Designing a minibinder against a bacterial PIN domain protein

The chemical problem at this site is that greasy and polar side chains sit side by side. Leucines, an isoleucine and a tyrosine share a mostly helical surface with glutamates, a glutamine and asparagines, so a binder has to cover the nonpolar groups without stranding the polar ones. The target is a bacterial PIN domain-containing protein, possibly one domain of a longer chain, and the binder is a helical protein of 70 residues.

Target sequence: MALKLLVDTNIIIYHANGDQTLSNYLDKNHIHVSVFSEMELLSYSKITVQEEILLKEYLNAVTIIGFTDQLKNRAIELRRKFNLKLLDAIIAATSLEYGYTFFTADEDFRKIDNFDFVLYKR

Starting binder: DDKEFLKKLFEIVEGLDKEELFETQEELFEEYKGEVDATEKEFYRILRFLFFFKNNPKAKERLEKKLEEN

Computed backbone of the complex, before any changes:
Amino acid sequence: MALKLLVDTNIIIYHANGDQTLSNYLDKNHIHVSVFSEMELLSYSKITVQEEILLKEYLNAVTIIGFTDQLKNRAIELRRKFNLKLLDAIIAATSLEYGYTFFTADEDFRKIDNFDFVLYKR
Amino acid sequence: DDKEFLKKLFEIVEGLDKEELFETQEELFEEYKGEVDATEKEFYRILRFLFFFKNNPKAKERLEKKLEEN
């Protein structure tokens, strides 16, 4: 069974900027991105016009995961149980609901018991 | 325009390997800084983005189609 990966905004930036270690993991697998991570990434106020064009083309090659009532309910539960920021709870719920392997540089996800994720340190 | 600029820069990057890109990036910034509203750091990110696309055939094809659109 091929790995199905969920990546956050920092991982996308590192990958698109030529991180070879990430390329070794990510280039051979199906990449999924939460629509909220897409929104966060494209709404960054310091992004240049050129970077926006290139980033949109990167995102056209991945699978964008939308928001559902099922994800909402799971995110509410996770946020209450582990005192998570709203976006973190949504991303964790997405990973758990669909069985994705989650890649992140954010240590805050360690708060979640029994959450299988990869903490990427450059 | 922005697409034409990226197309020109991509053609240059396609002719470079990773070491050449690293060695040339400062010279490229000095040559093209008047054509782009970007800091040196932002310009280097653009170069690395383009290098990523060069090395990913499906992504490269999509980018080339996007840059050919008028």

Every structure and effect described here is computed, and none comes from a binding measurement. Each design is compared with the parent sequence, meaning the best one so far, and substitutions are always in the binder.

R62L leaves predicted binding essentially unchanged. Arg62, in the binder's fourth helix, hydrogen bonds to the backbone of the target's Asn60 and lies against Ala61. Leucine gives up the hydrogen bond but touches both residues, which suggests that nonpolar contact serves about as well here. The parent sequence keeps its arginine.

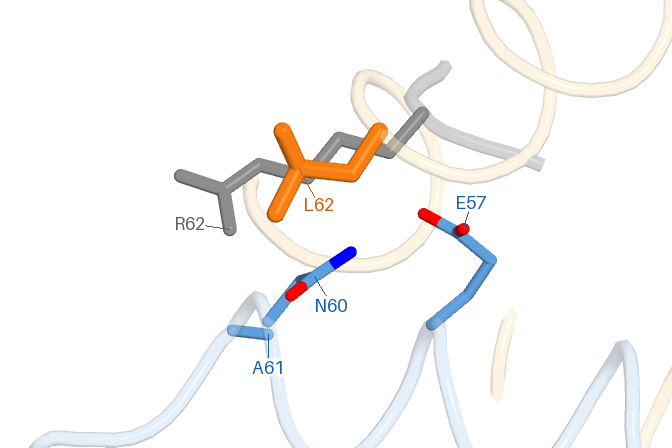
R62L near the target's Glu57, Asn60 and Ala61, with the old side chain in gray, the new one in orange and target residues in blue. In every panel, a dashed line is a polar contact in that particular model; the text counts only contacts that most of the models share.

I46V is predicted to weaken binding. Both side chains contact the target's Gln50 from the binder's third helix, but with valine the binder's Val36 loses Gln50 and its Phe49 loses the target's Glu51. Removing one carbon may loosen the surrounding packing in this background. Ile46 stays.

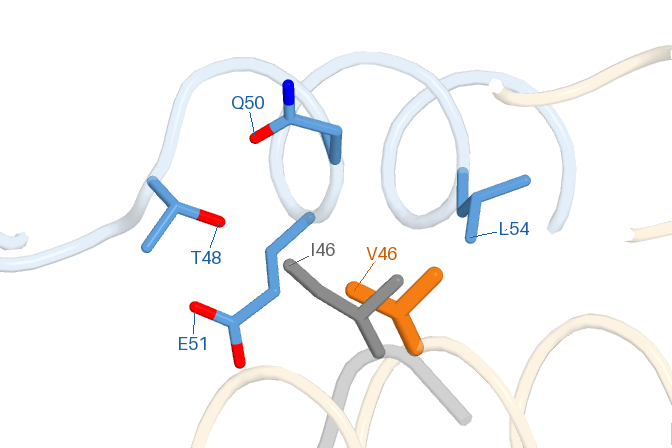
I46V beside the target's Thr48, Gln50, Glu51 and Leu54.

With F49Q, predicted binding is sharply reduced. Phe49, also in the third helix, reaches the target's Ala16, Glu51, Leu54 and Leu55, whereas the glutamine design has no reliable bound arrangement. A polar amide is probably a poor match for this largely nonpolar patch, and the substitution is dropped.

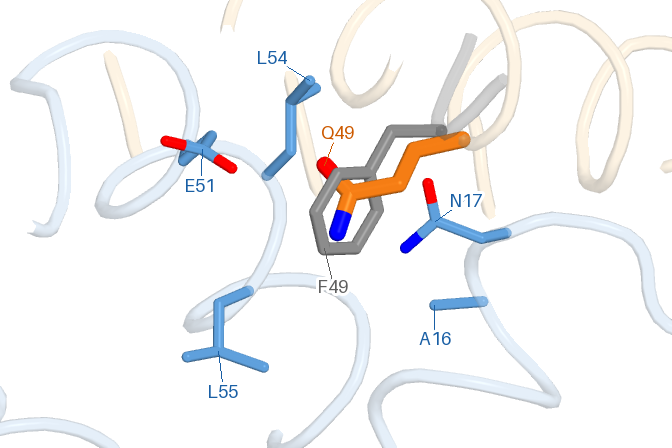
F49Q overlaid on the parent's pose, with the target's Ala16, Asn17, Glu51, Leu54 and Leu55.

The R45W design is predicted to bind much more weakly. The binder's Arg45 rests against the target's Glu51 and forms a salt bridge with it. Tryptophan removes the charge and adds a rigid double ring, either of which could explain why the binder can no longer be placed with confidence. Arginine is retained.

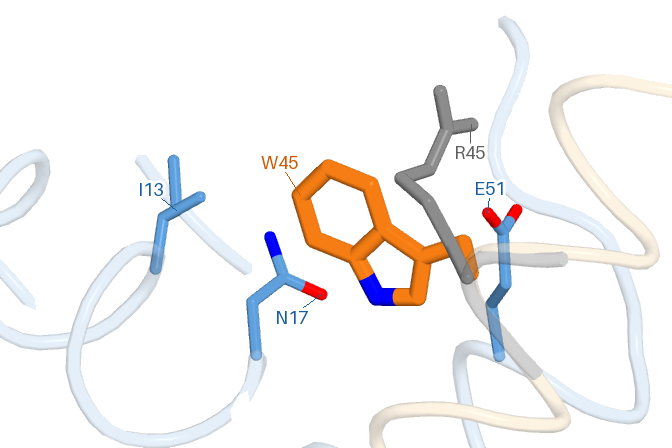
R45W near the target's Ile13, Asn17 and Glu51.

L6F is predicted to weaken binding greatly. From the binder's first helix, Leu6 fits against the target's Gln50 and Ile53. Phenylalanine is also hydrophobic, yet it yields no dependable model of the complex, so size or shape is the likely trouble.

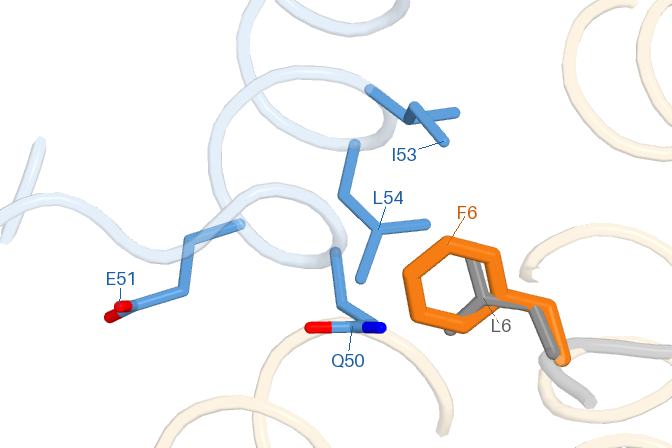
L6F overlaid on the parent's pose, with the target's Gln50, Glu51, Ile53 and Leu54.

For L6Y, predicted binding is also greatly reduced. Tyrosine adds a hydroxyl that could in principle pair with the target's Gln50, but no convincing complex emerges. A flat ring seems ill suited to the space leucine fills, so Leu6 remains.

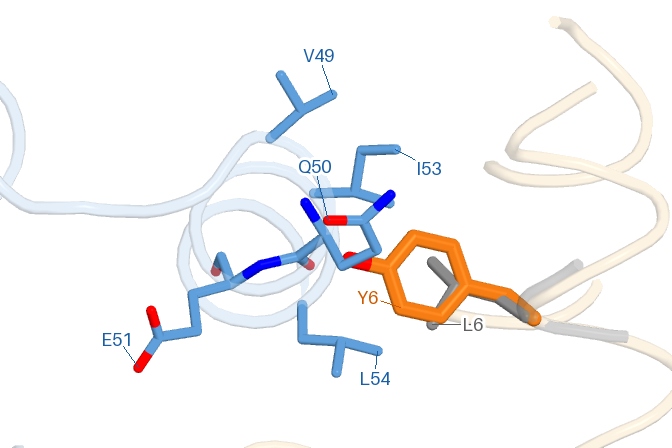
L6Y overlaid on the parent's pose, with the target's Val49, Gln50, Glu51, Ile53 and Leu54.

L50F is predicted to bind more weakly. The binder's position 50, in the third helix, touches the target's Leu54 with either side chain, and the binder's Leu63 even gains contact with the target's Glu57. The contacts do not explain the decline, and the parent sequence stands.

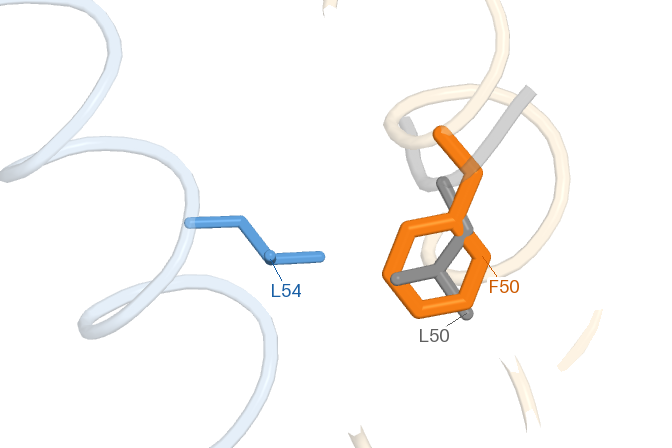
L50F next to the target's Leu54.

Combining D2V, F49Q and R62K is predicted to weaken binding severely. In the parent sequence, Asp2 touches the target's Val49 and hydrogen bonds to Gln50, a bond valine cannot make. The design has no trustworthy pose, but F49Q does that by itself, so little can be learned about the other two substitutions. None is kept.

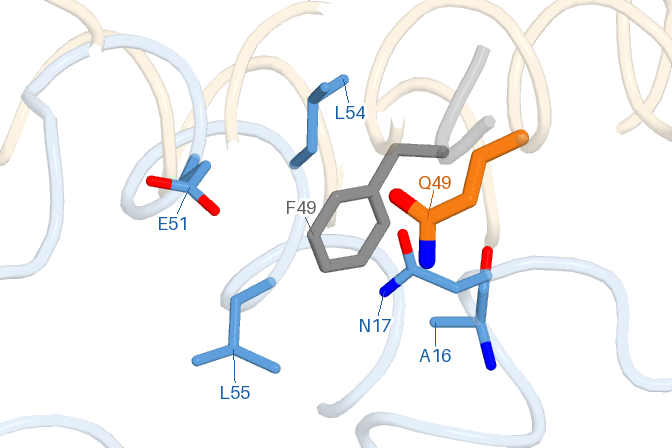
F49Q from the triple substitution, overlaid on the parent's pose, with the target's Ala16, Asn17, Glu51, Leu54 and Leu55.

L6H greatly reduces predicted binding. Histidine is smaller and more polar than the other rings tried here, yet it too leaves the binder without a settled position. The spot beside the target's Gln50 and Ile53 appears to prefer leucine's aliphatic shape, and leucine stays.

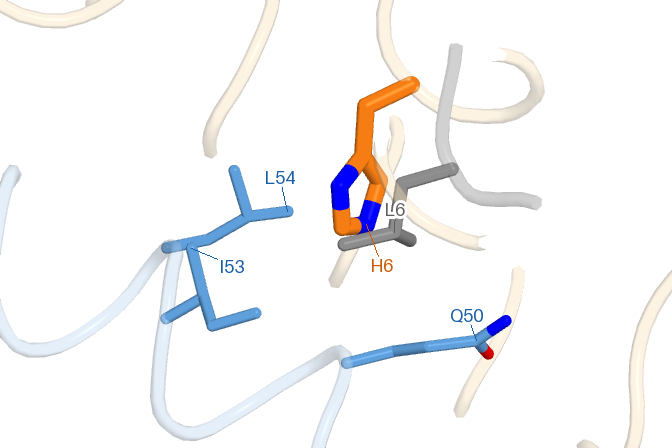
L6H beside the target's Gln50, Ile53 and Leu54.

The I46D design is predicted to bind far more weakly. Where isoleucine lies against the target's Gln50, aspartate would bring a negative charge into the interface near Glu51. Burial of that charge, or repulsion, could account for the absence of a credible complex. The substitution is discarded.

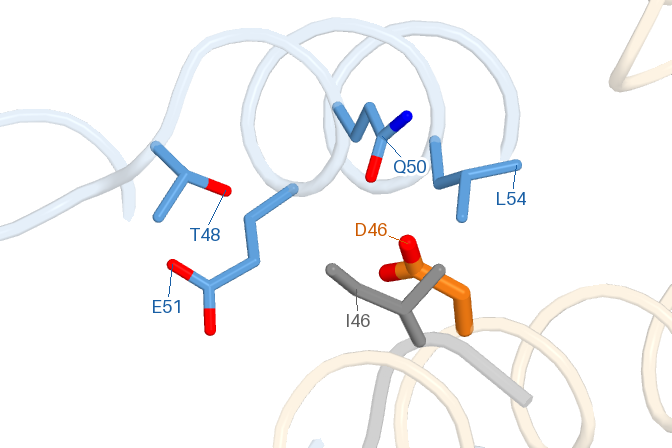
I46D among the target's Thr48, Gln50, Glu51 and Leu54.

With L50I, predicted binding is strongly reduced. The binder's Leu50 contacts the target's Leu54, but its isomer gives no reliable docking at all. Isoleucine branches closer to the backbone and is less favorable in a helix. Together with the phenylalanine result, this suggests a need for leucine's particular shape, and Leu50 is retained.

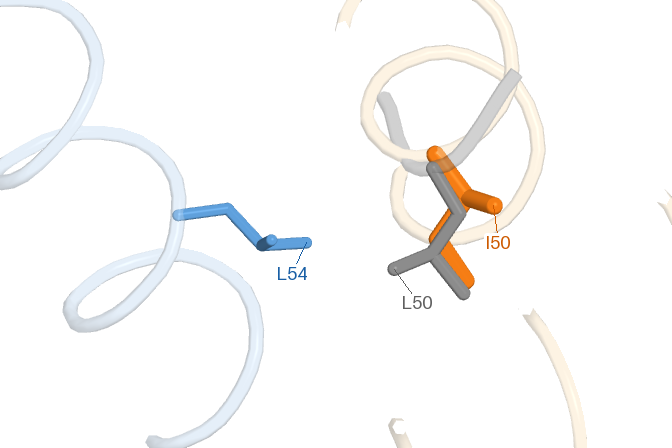
L50I next to the target's Leu54.

A38L is predicted to strengthen binding. Ala38, in a binder loop, only grazes the target's Thr48, while leucine reaches far enough to sit against both Thr48 and Gln50. Nearby, the binder's Val36 leaves Gln50, Arg45 and Phe49 lose packing against the target's Glu51, and Phe49 gains the target's Tyr58. The added coverage plausibly outweighs the losses, and this design becomes the parent sequence.

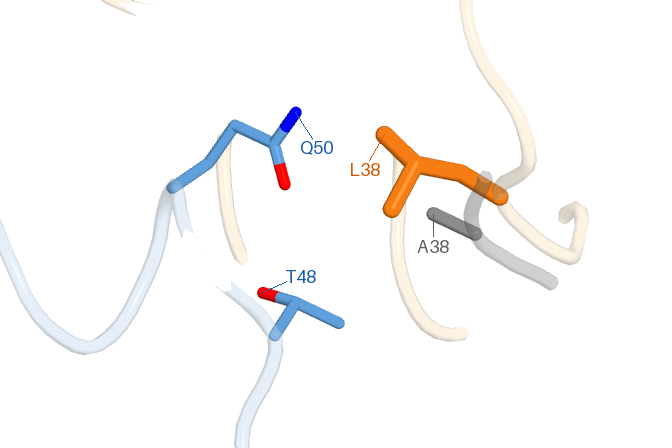
A38L beside the target's Thr48 and Gln50.

Together, R48H, L50V and R62Y are predicted to weaken binding drastically. The original residues contact the target's Asn17, Leu54 and Asn60, respectively, and the new design cannot be placed reliably. Valine branches like the isoleucine tried at position 50, which makes it a suspect, but the three effects cannot be separated. All are dropped.

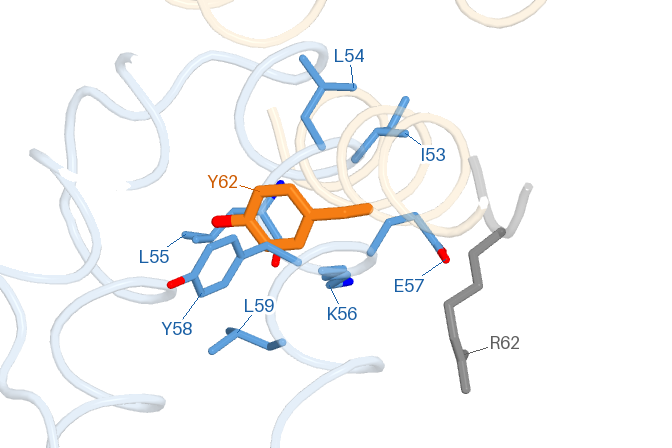
R62Y overlaid on the parent's pose, with the target's stretch from Ile53 to Leu59.

D2L is predicted to bind much more weakly. Leucine, near the start of the first helix, touches the target's Val49, Gln50 and Ile53, but the aspartate's hydrogen bond to Gln50 is gone, and the binder's Leu6 loses contact with the target's Leu54. Extra nonpolar contact apparently cannot replace the polar interaction, so Asp2 stays.

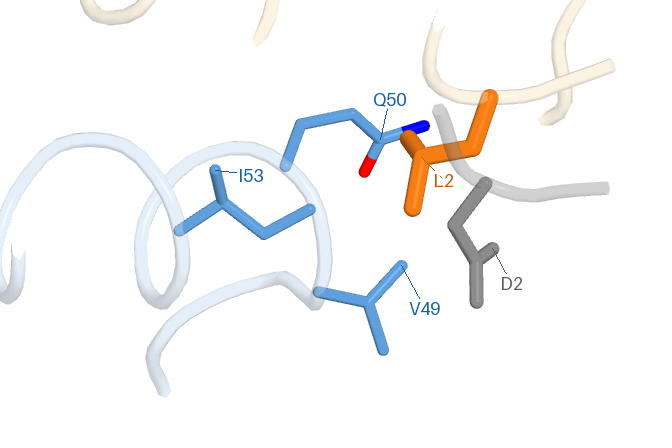
D2L near the target's Val49, Gln50 and Ile53.

With F49M, predicted binding is improved. Phenylalanine in this parent sequence touches the target's Ala16, Leu54, Leu55 and Tyr58. Methionine keeps only the leucines, while the binder's Ile46 gains contact with Leu54. A flexible side chain that, unlike glutamine, is nonpolar may let the helix settle more comfortably. Met49 is carried forward.

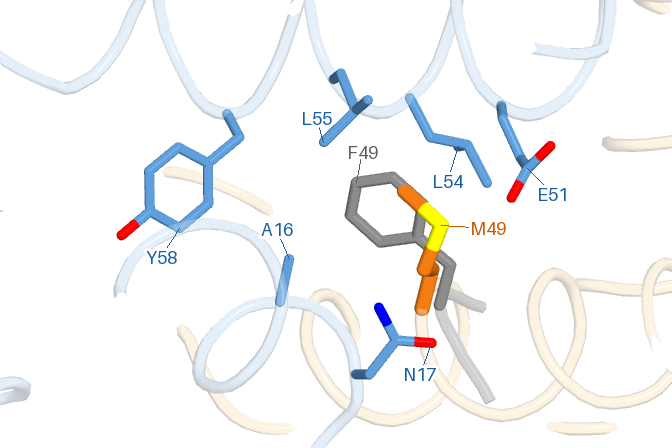
F49M among the target's Ala16, Asn17, Glu51, Leu54, Leu55 and Tyr58.

F52M is predicted to weaken binding. Phe52, one helical turn farther along, contacts the target's His15, Ala16 and Tyr58. Methionine loses His15, and the binder's Ile46 slips away from the target's Glu51 and Leu54. That disturbance of neighboring packing may be the cost, and the parent sequence is kept.

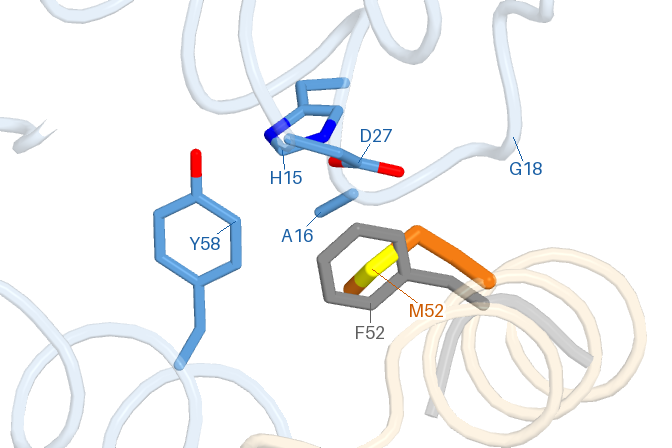
F52M near the target's His15, Ala16, Gly18, Asp27 and Tyr58.

The combination of F22E, F52A and A59L is predicted to bind more tightly. Position 22, in the second helix, has no lasting target contact before or after. Ala52 gives up the ring's packing and only brushes the target's His15 through Gly18, while Leu59 in the fourth helix reaches the target's Tyr58, which Ala59 did not engage.

Elsewhere, the binder's Met49 gains the target's Asn17 and its Asn56 hydrogen bonds to the target's Asp27, although Leu6 loses the target's Leu54 and Phe53 loses Glu57. Leu59 may take over Tyr58 as the small alanine lets the surfaces shift, but no substitution can be credited alone. All three enter the parent sequence.

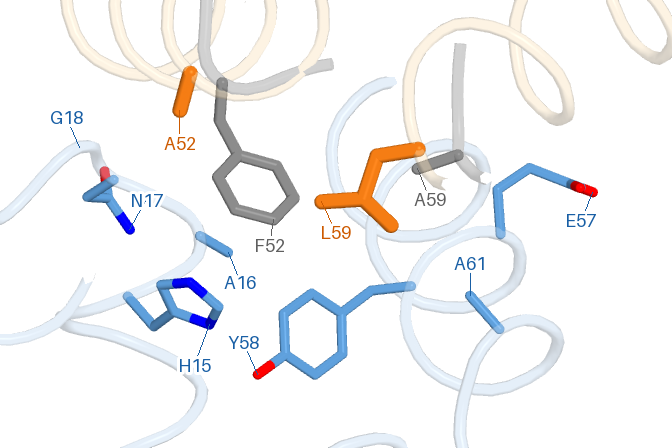
F52A and A59L with the target's His15, Ala16, Asn17, Gly18, Glu57, Tyr58 and Ala61.

For D2E, L38T and R62H together, predicted binding is about unchanged. Glu2 preserves the contact with the target's Val49 and the hydrogen bond to Gln50, while Thr38 only skims Thr48 and Gln50. His62 stays against the target's Asn60 and Ala61 but lacks the salt bridge that Arg62 now makes with Glu57, and the binder's Ile46 loses the target's Glu51. These losses are either minor or offset, and the parent sequence stands.

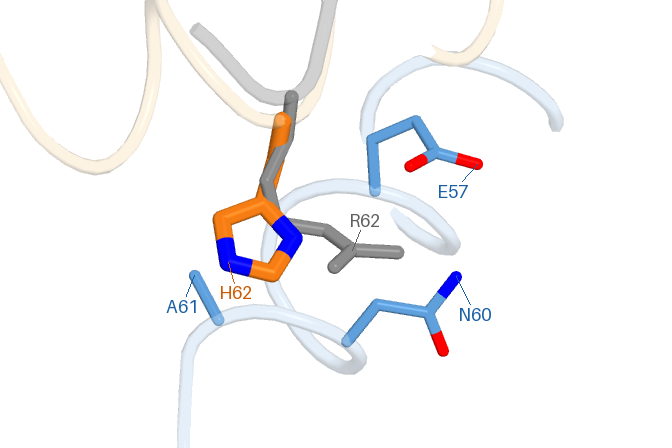
R62H near the target's Glu57, Asn60 and Ala61.

I46T leaves predicted binding much the same. Isoleucine now contacts the target's Gln50, Glu51 and Leu54, whereas threonine makes only glancing contact with Gln50 and Leu54. The contacts do not explain why this is tolerated when the similarly sized valine was not, though the remodeled interface may depend less on this position. Ile46 is kept.

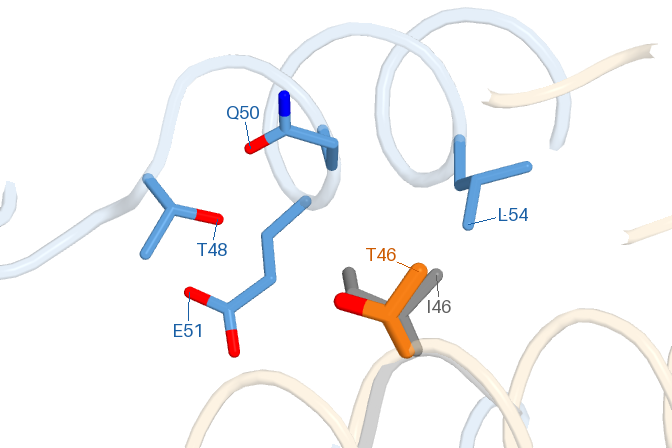
I46T beside the target's Thr48, Gln50, Glu51 and Leu54.

The best design overall carries F22E, A38L, F49M, F52A and A59L. It has a confidently modelled interface and is predicted to bind far more tightly than the starting binder.

Final binder: DDKEFLKKLFEIVEGLDKEELEETQEELFEEYKGEVDLTEKEFYRILRMLFAFKNNPKLKERLEKKLEEN

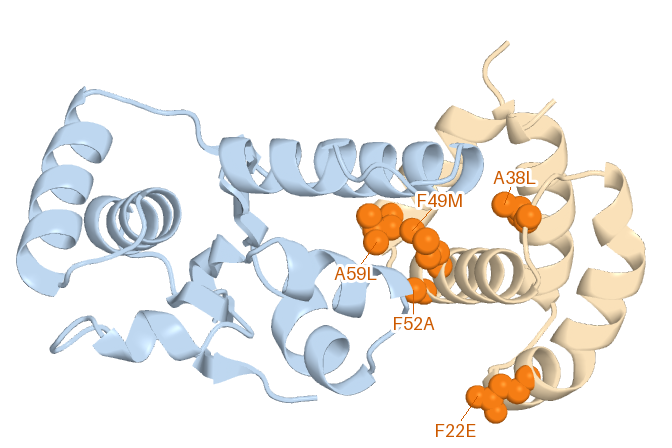
The final complex, with the target in pale blue, the binder in pale orange and side chains that differ from the start as orange spheres.

The predictions favor a nonpolar center built around the target's Leu54, Leu55 and Tyr58, covered by the binder's Ile46, Met49, Leu50, Phe53, Leu59 and Leu63. Methionine is preferred to phenylalanine at 49, and leucine to the alternatives at 50. Alanine at 52 and leucine at 59 are supported only as a set with Glu22. Around the target's Gln50, the models favor leucines at binder positions 6 and 38 and an acidic hydrogen-bond acceptor at 2. They also favor keeping Arg45 opposite the target's Glu51, while position 62 is more forgiving.

The predictions argue against rings at binder position 6, a ring or early branching at 50, glutamine at 49, aspartate at 46, tryptophan at 45, and trading the hydrogen bond at 2 for more nonpolar contact.